The target was a bacterial acyl-coenzyme A thioesterase, THEM4.

Target sequence: MDTLNQLRSLHHGDCVVCGDSHEHGLKLQFRVTNPHEVSASFDCDEAFQGYANMLHGGVISGLLDGAMTNCLFAQGHVAVTGELRVKFRHPVATASRATIRAWIVENRPPYYLLNAELTQEGQLKAKAEGKFIERPAA

Starting binder sequence: NDPEEVVRIYREQYLSPDVVEEFGKIAILSADQKGDRLRLKIRVSPEDPDEAPSQKYVIAAKKVNGRWKIERVRNLRN

A model of the two together, with the target as the first chain:
Amino acid sequence: MDTLNQLRSLHHGDCVVCGDSHEHGLKLQFRVTNPHEVSASFDCDEAFQGYANMLHGGVISGLLDGAMTNCLFAQGHVAVTGELRVKFRHPVATASRATIRAWIVENRPPYYLLNAELTQEGQLKAKAEGKFIERPAA
Amino acid sequence: NDPEEVVRIYREQYLSPDVVEEFGKIAILSADQKGDRLRLKIRVSPEDPDEAPSQKYVIAAKKVNGRWKIERVRNLRN
């Protein structure tokens, strides 16, 4: 089992975004696509709409944050979000597939700067910047 | 040499085994060493160029107790 999936299972097994066993969760599975980058596909089910036929902005934010968190898992880091900035460029249509990507911009432990993007039909719909802090050992 | 040693450390500590198999080509584009500090610009490329683009990074490292330690890796993607 790769590092990403080991840390996800250990720390986010019941996560609403990426947990495997969450009955009502989004069940996103991220994979490493480039050094320090992860990607996942998401079926934008109408169950997650805000306005009619539009994915809820909070769900979009959760997808982007989850992508950045999983990007850090892929690097062996368990970190918490310190700041999340989301820019909504265009509505995300329900009943369609979206691609979510996240990558590390700066790795300077215990601080990490990440970016994430959501695209649909090849168009950028939303993007985020995240500042993360390594979680101290409990 | 010191740049190659820092690249070896980067490979071991910043790339997972799966990433190393897919992105095994690392080229040093520049190296600037001042005493116990080393700044590298590298290109990391996939084994199959059709699968993904190459990426560029800057590594800042410092020699501590005779061993190189990476302090920061910054992505040059804008």

Every structure and binding effect described here came from prediction rather than measurement.

## Design 1

The starting binder was our first template, the best design so far and the one being edited. Y14W enlarged a tyrosine in its first helix that rested against target N107. The result was a large predicted loss. No reliable complex emerged, so the contacts offered no explanation.

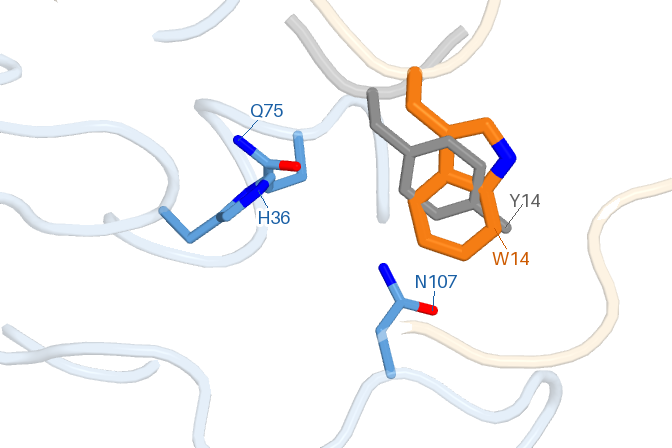
Y14W overlaid on the template's pose near target H36, Q75 and N107, with the old side chain gray, the new one orange and target residues blue. Dashes in these pictures mark polar contacts in a single prediction; the text counts only contacts that most of the models share.

## Design 2

F23M and R77W changed two binder loop residues. F23 lay across target T33, N34 and P35, while R77 formed a salt bridge with target E37 and leaned on W103. The calculation strongly disfavored the pair. Placement became uncertain, perhaps through loss of the phenyl ring, the charge or both.

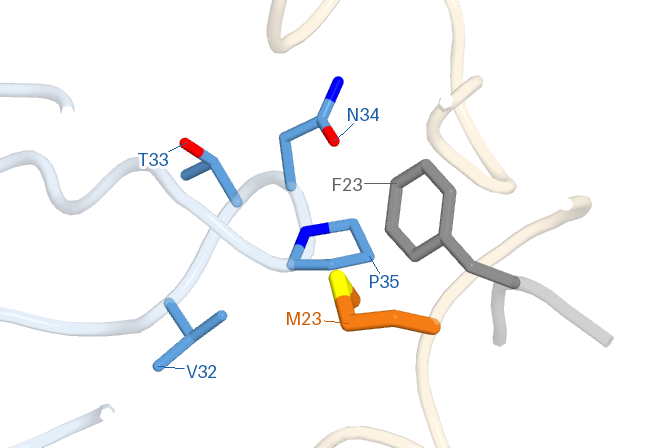
F23M beside target V32, T33, N34 and P35.

## Design 3

R74E and R77E reversed two charges. Binder R74, in the fourth strand, only grazed target V105 and E106, and R77 paired with target E37. This was computed to be unfavorable. E74 met the like-charged target E106, and E77 made no lasting contact. Acids probably suited this acidic stretch poorly.

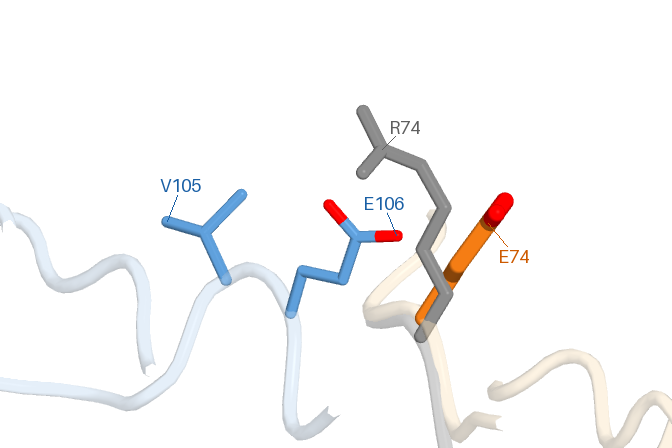
R74E near target V105 and E106.

## Design 4

L15P replaced a binder loop leucine touching target P35. R72D replaced a fourth-strand arginine that lay against target E106 and R108, forming a salt bridge with the former. Together they were predicted to be very damaging, and the binding mode was unresolved. Proline may have constrained the loop, or aspartate may have repelled target E106.

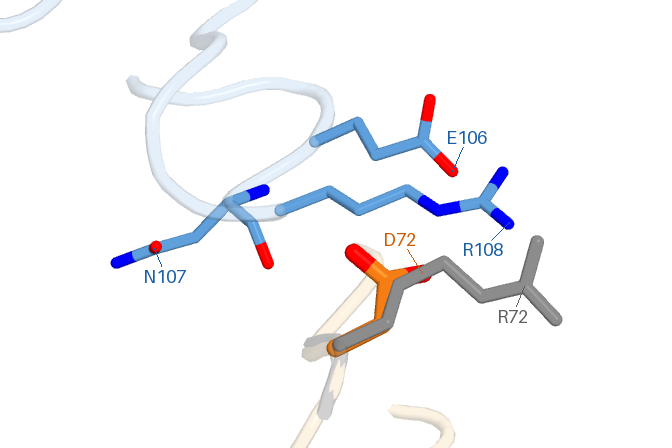
R72D overlaid on the template's pose near target E106, N107 and R108.

## Design 5

S45T added a methyl group in the binder's second strand, where serine had no consistent contact with the target. A large predicted loss followed. The complex could not be placed reliably, which the contacts did not explain.

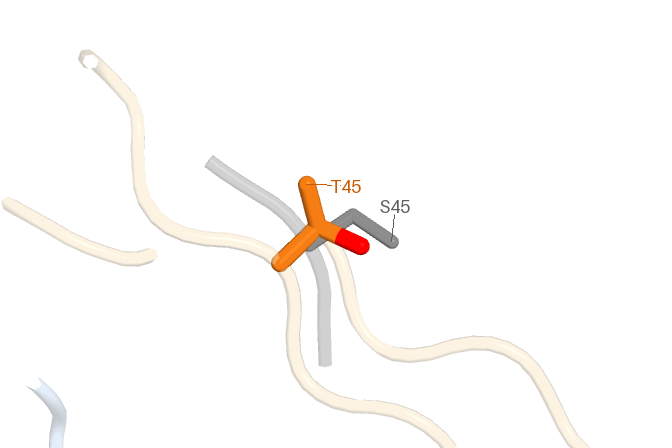
S45T, with no target residue close enough to draw.

## Design 6

Y57H and R74L came together. Binder Y57, in the third strand, hydrogen-bonded to the backbone of target P35 and rested on H36, while R74 brushed target V105 and E106. The calculation disfavored the combination. H57 touched and hydrogen-bonded to target H36, and L74 remained peripheral. Losing the backbone bond or the positive charge may have outweighed new contacts from binder S16 and D18.

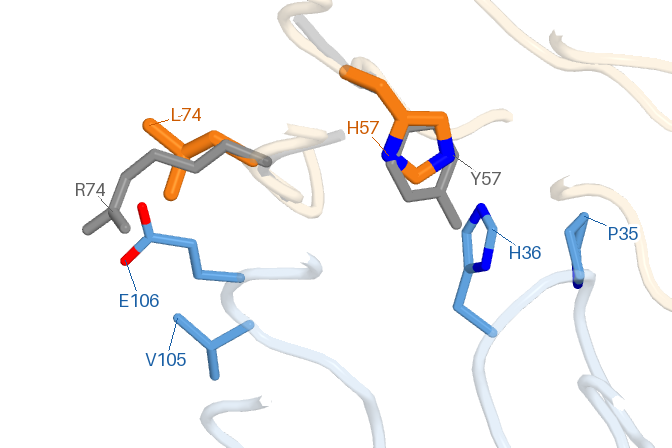
Y57H and R74L with target P35, H36, V105 and E106.

## Design 7

R72S shortened the binder arginine that lay along target E106 and R108. It was computed to be highly unfavorable, with no dependable docking arrangement. Serine plausibly offered too little surface to cover this patch.

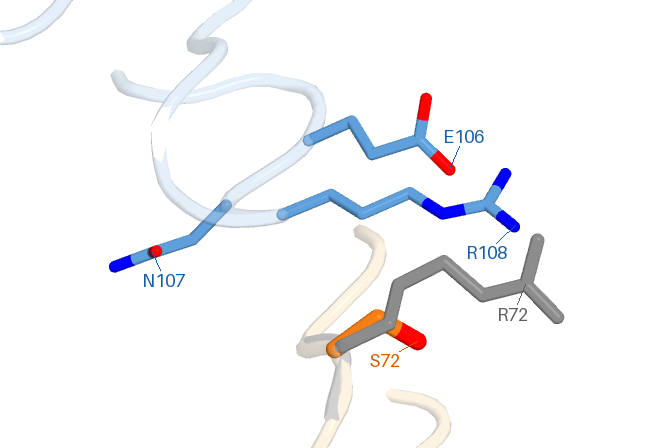
R72S overlaid on the template's pose near target E106, N107 and R108.

## Design 8

Y14N and R74S put small polar residues where the binder had touched target N107 and skimmed V105 and E106. The predicted loss was large. With no trustworthy complex to inspect, either the missing ring or the missing charge could have been responsible.

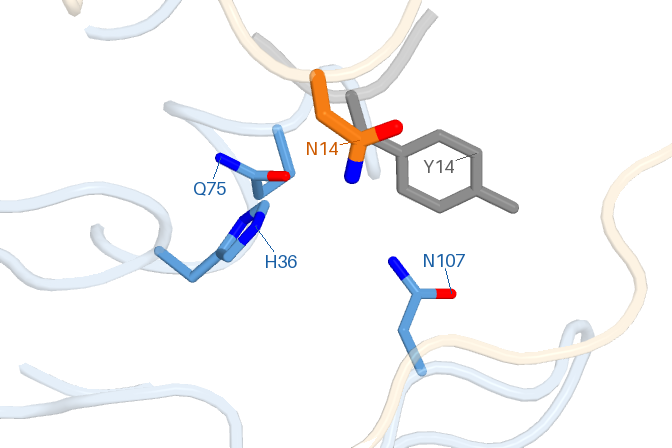
Y14N overlaid on the template's pose near target H36, Q75 and N107.

## Design 9

Y14H gave the binder a smaller aromatic ring in place of the tyrosine against target N107. It was predicted to be tolerated, without an advantage, so the template stayed. Histidine made only glancing contact with target H36, Q75 and N107, suggesting that close packing here was not essential.

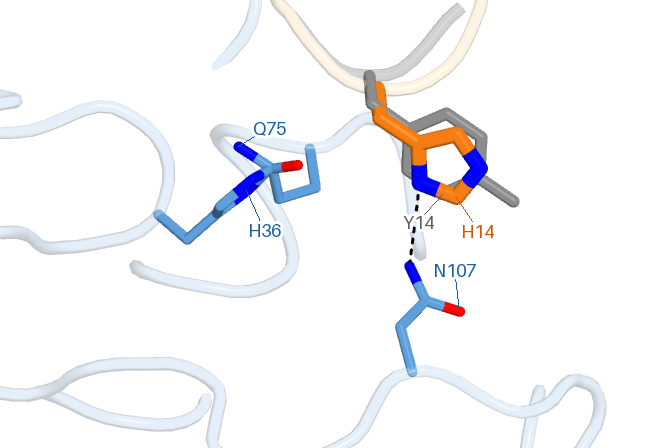
Y14H near target H36, Q75 and N107.

## Design 10

S16W enlarged a binder loop serine at the edge of target A74. V73L changed a fourth-strand valine whose backbone hydrogen-bonded to that of target N107. The pair was strongly disfavored by the calculation, and no clear binding mode remained. Tryptophan may have crowded the loop, or leucine may have disturbed the backbone pairing.

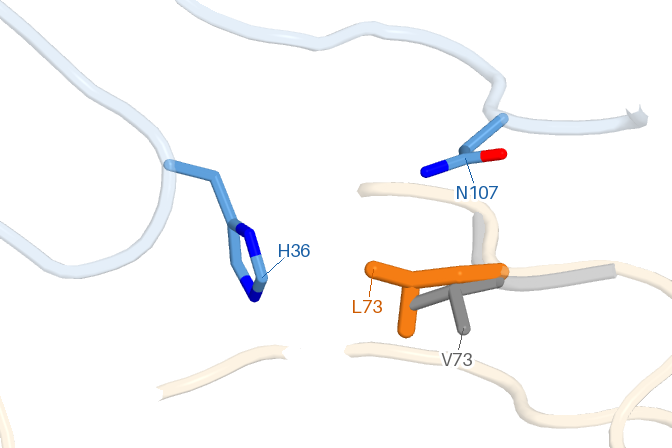
V73L beside target H36 and N107.

## Design 11

L15K replaced the binder leucine on target P35, and E71R reversed a fourth-strand charge at the fringe of target N107, R108 and P109. They were predicted to be severely damaging. The pose was uncertain, but burying a lysine or bringing arginine near target R108 could have been costly.

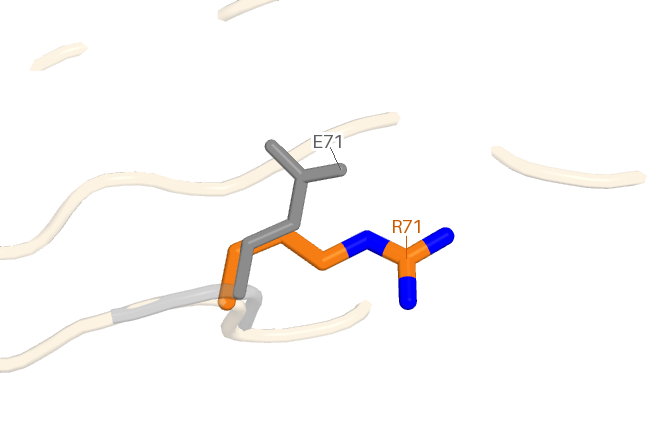
E71R overlaid on the template's pose, with no target residue close enough to draw.

## Design 12

E22R changed a glutamate in the binder's second helix that had no persistent target contact. This brought a predicted gain and became the new template. R22 hydrogen-bonded to the backbone of target V32. Arginine is long and, unlike glutamate, can donate to a backbone carbonyl, which probably explained the benefit.

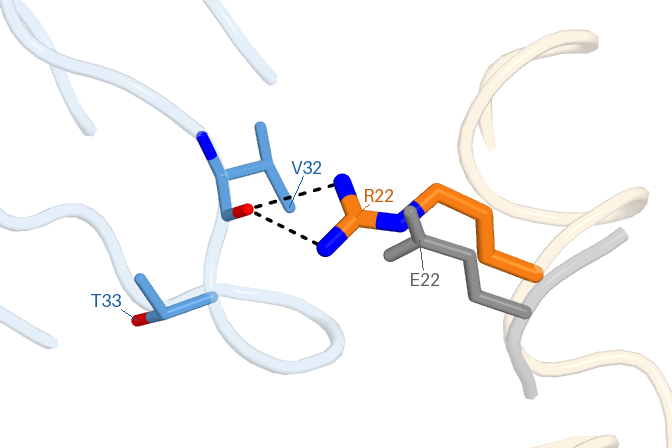
E22R with target V32 and T33.

## Design 13

R77K altered the binder arginine that paired with target E37, rested on W103 and sat near the like-charged R101. The calculation was essentially indifferent, and R77 was kept. Lysine only brushed target W103, so that particular salt bridge appeared dispensable, at least with the positive charge retained.

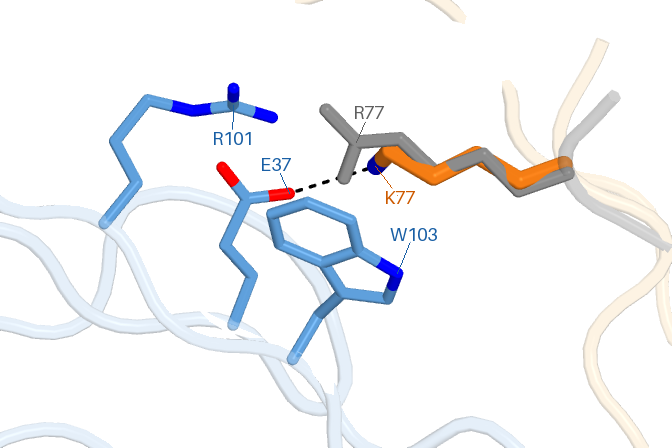
R77K near target E37, R101 and W103.

## Design 14

L15A trimmed the binder's loop leucine, which in this template touched target P35 and H36 only lightly. The edit was computed to be unfavorable. Alanine just reached target Q75. Such faint contacts explained little, though leucine may have helped to shape the loop.

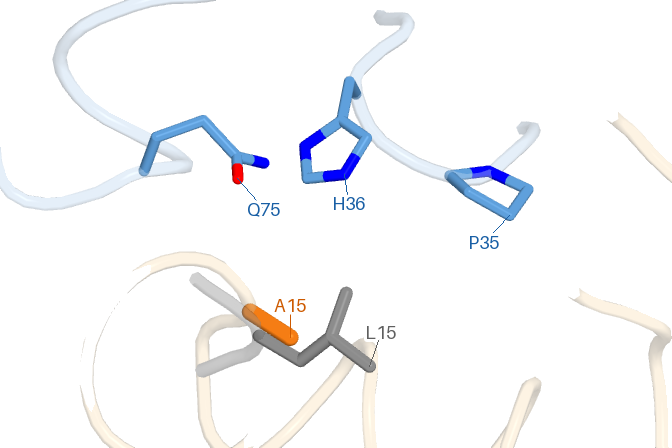
L15A near target P35, H36 and Q75.

## Design 15

Q55E and Y57W both fell in the binder's third strand. Q55 touched target N34, while Y57 bonded to the backbone of target P35 and lay against H36. A large predicted loss resulted. E55 still touched target N34 but sat near the acidic E37, and W57 contacted target H36 and I104 without the backbone bond. Repulsion, the missing bond or both may have contributed.

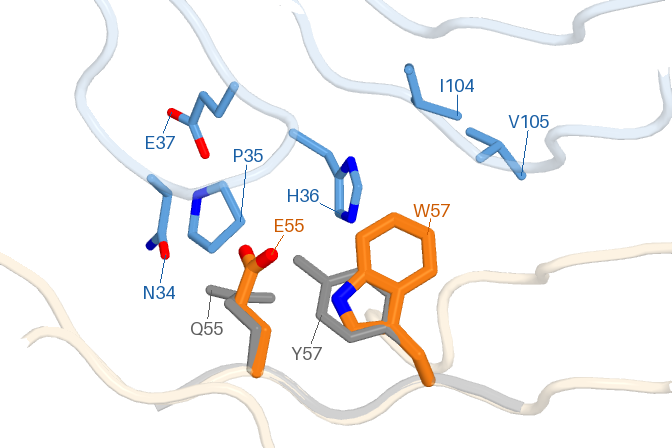
Y57W and Q55E with target N34, P35, H36, E37, I104 and V105.

## Design 16

R74F and R77L put hydrophobic residues in place of the binder arginines near target E106 and E37, respectively. The calculation disfavored this design. F74 settled against target E106, but L77 held no regular contact. Binder Y57 also lost its backbone bond, and R72 its packing against target E106. Removing positive charge beside these acids may have loosened the fit.

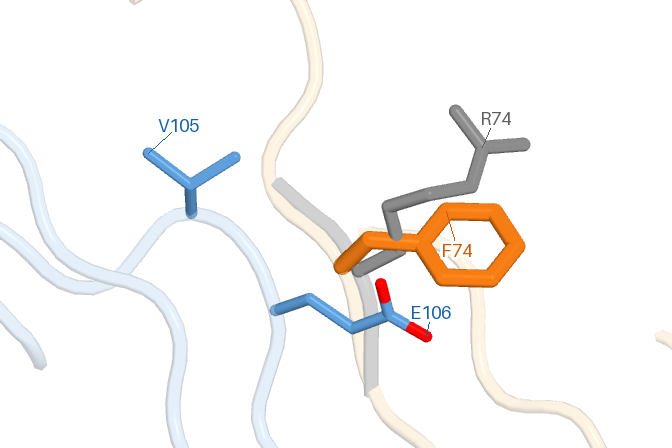
R74F beside target V105 and E106.

## Design 17

Y14R and Y57R replaced the binder tyrosines that met target N107 and the P35–H36 loop, respectively. The predicted loss was severe, leaving no credible pose. Flexible, charged side chains may have substituted poorly for one or both rings.

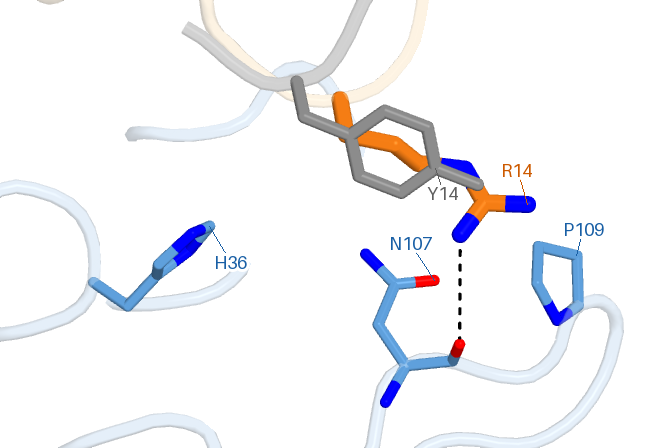
Y14R near target H36, N107 and P109.

## Design 18

Y14W and R72W introduced two tryptophans. Binder Y14 had touched target N107, and R72 had formed a salt bridge with target E106 while lying against the like-charged R108. The pair was predicted to be advantageous and became the template.

W14 reached target P109 as well as N107, and W72 lay against target R108, possibly trading repulsion for a cation–π interaction. Binder S16 and D18 gained backbone hydrogen bonds to target A74 and T3, respectively, while V19 lost touch with target V32. Y14W alone had been strongly disfavored before R22 was present, so its effect seemed to depend on context, and neither tryptophan could take sole credit.

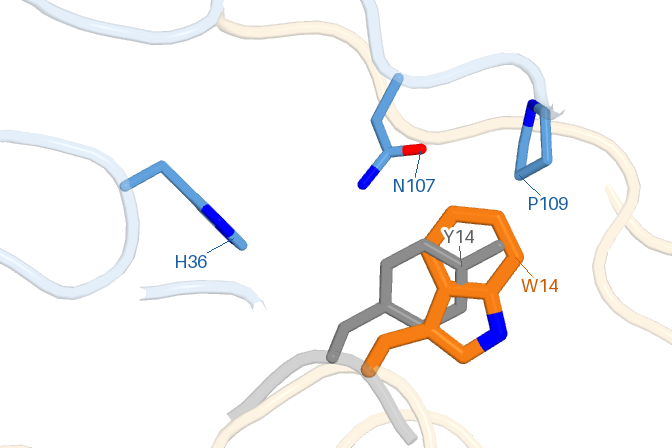
Y14W with target H36, N107 and P109.

## Design 19

K41R changed a lysine in the binder's second strand that made no sustained target contact. It was computed to be neutral and was not kept. Arginine also stayed clear of the target, consistent with a position outside the interface.

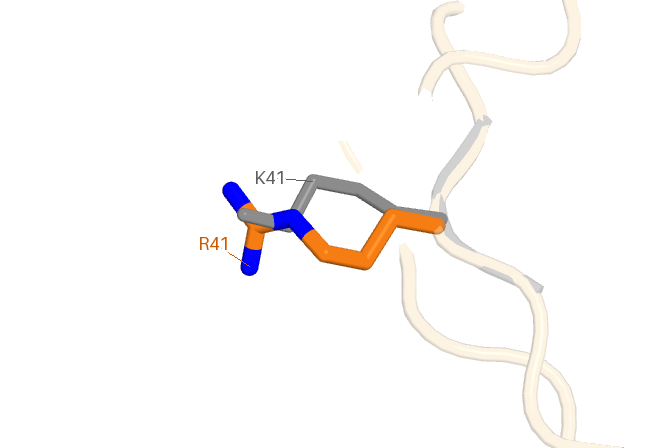
K41R, with no target residue close enough to draw.

## What the predictions favored

The best overall was design 18, carrying Y14W, E22R and R72W, with a large predicted gain over the start and a confidently modelled interface.

Final binder sequence: NDPEEVVRIYREQWLSPDVVERFGKIAILSADQKGDRLRLKIRVSPEDPDEAPSQKYVIAAKKVNGRWKIEWVRNLRN

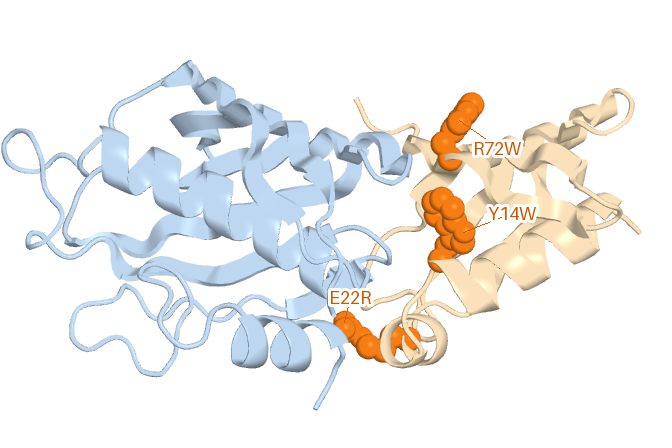
The final complex, with the target pale blue, the binder pale orange and side chains differing from the start as orange spheres.

The predictions favored a binder that gripped two neighboring stretches of the target. Along target V32 to H36, binder V19, F23 and V44 gathered around P35, Y10 and Y57 met H36, and Q55 touched N34. That called mainly for hydrophobic and aromatic side chains, with a long hydrogen-bond donor, R22, reaching the backbone of target V32.

Along target W103 to P109, binder V73 and N75 paired backbone to backbone with N107 and V105. The calculation favored tryptophans together at binder 14 and 72, covering target N107 to P109, and positive charges at 74 and 77, where the final arginines formed salt bridges with target E106 and E37. Binder S16 and D18 added hydrogen bonds at the rim.

The things to avoid, by prediction, were shrinking binder L15 or R72, and the unexplained S45T. Acids facing target E37 or E106 and replacements for binder Y57 also appeared in disfavored designs, though always among paired edits, which left their individual costs uncertain.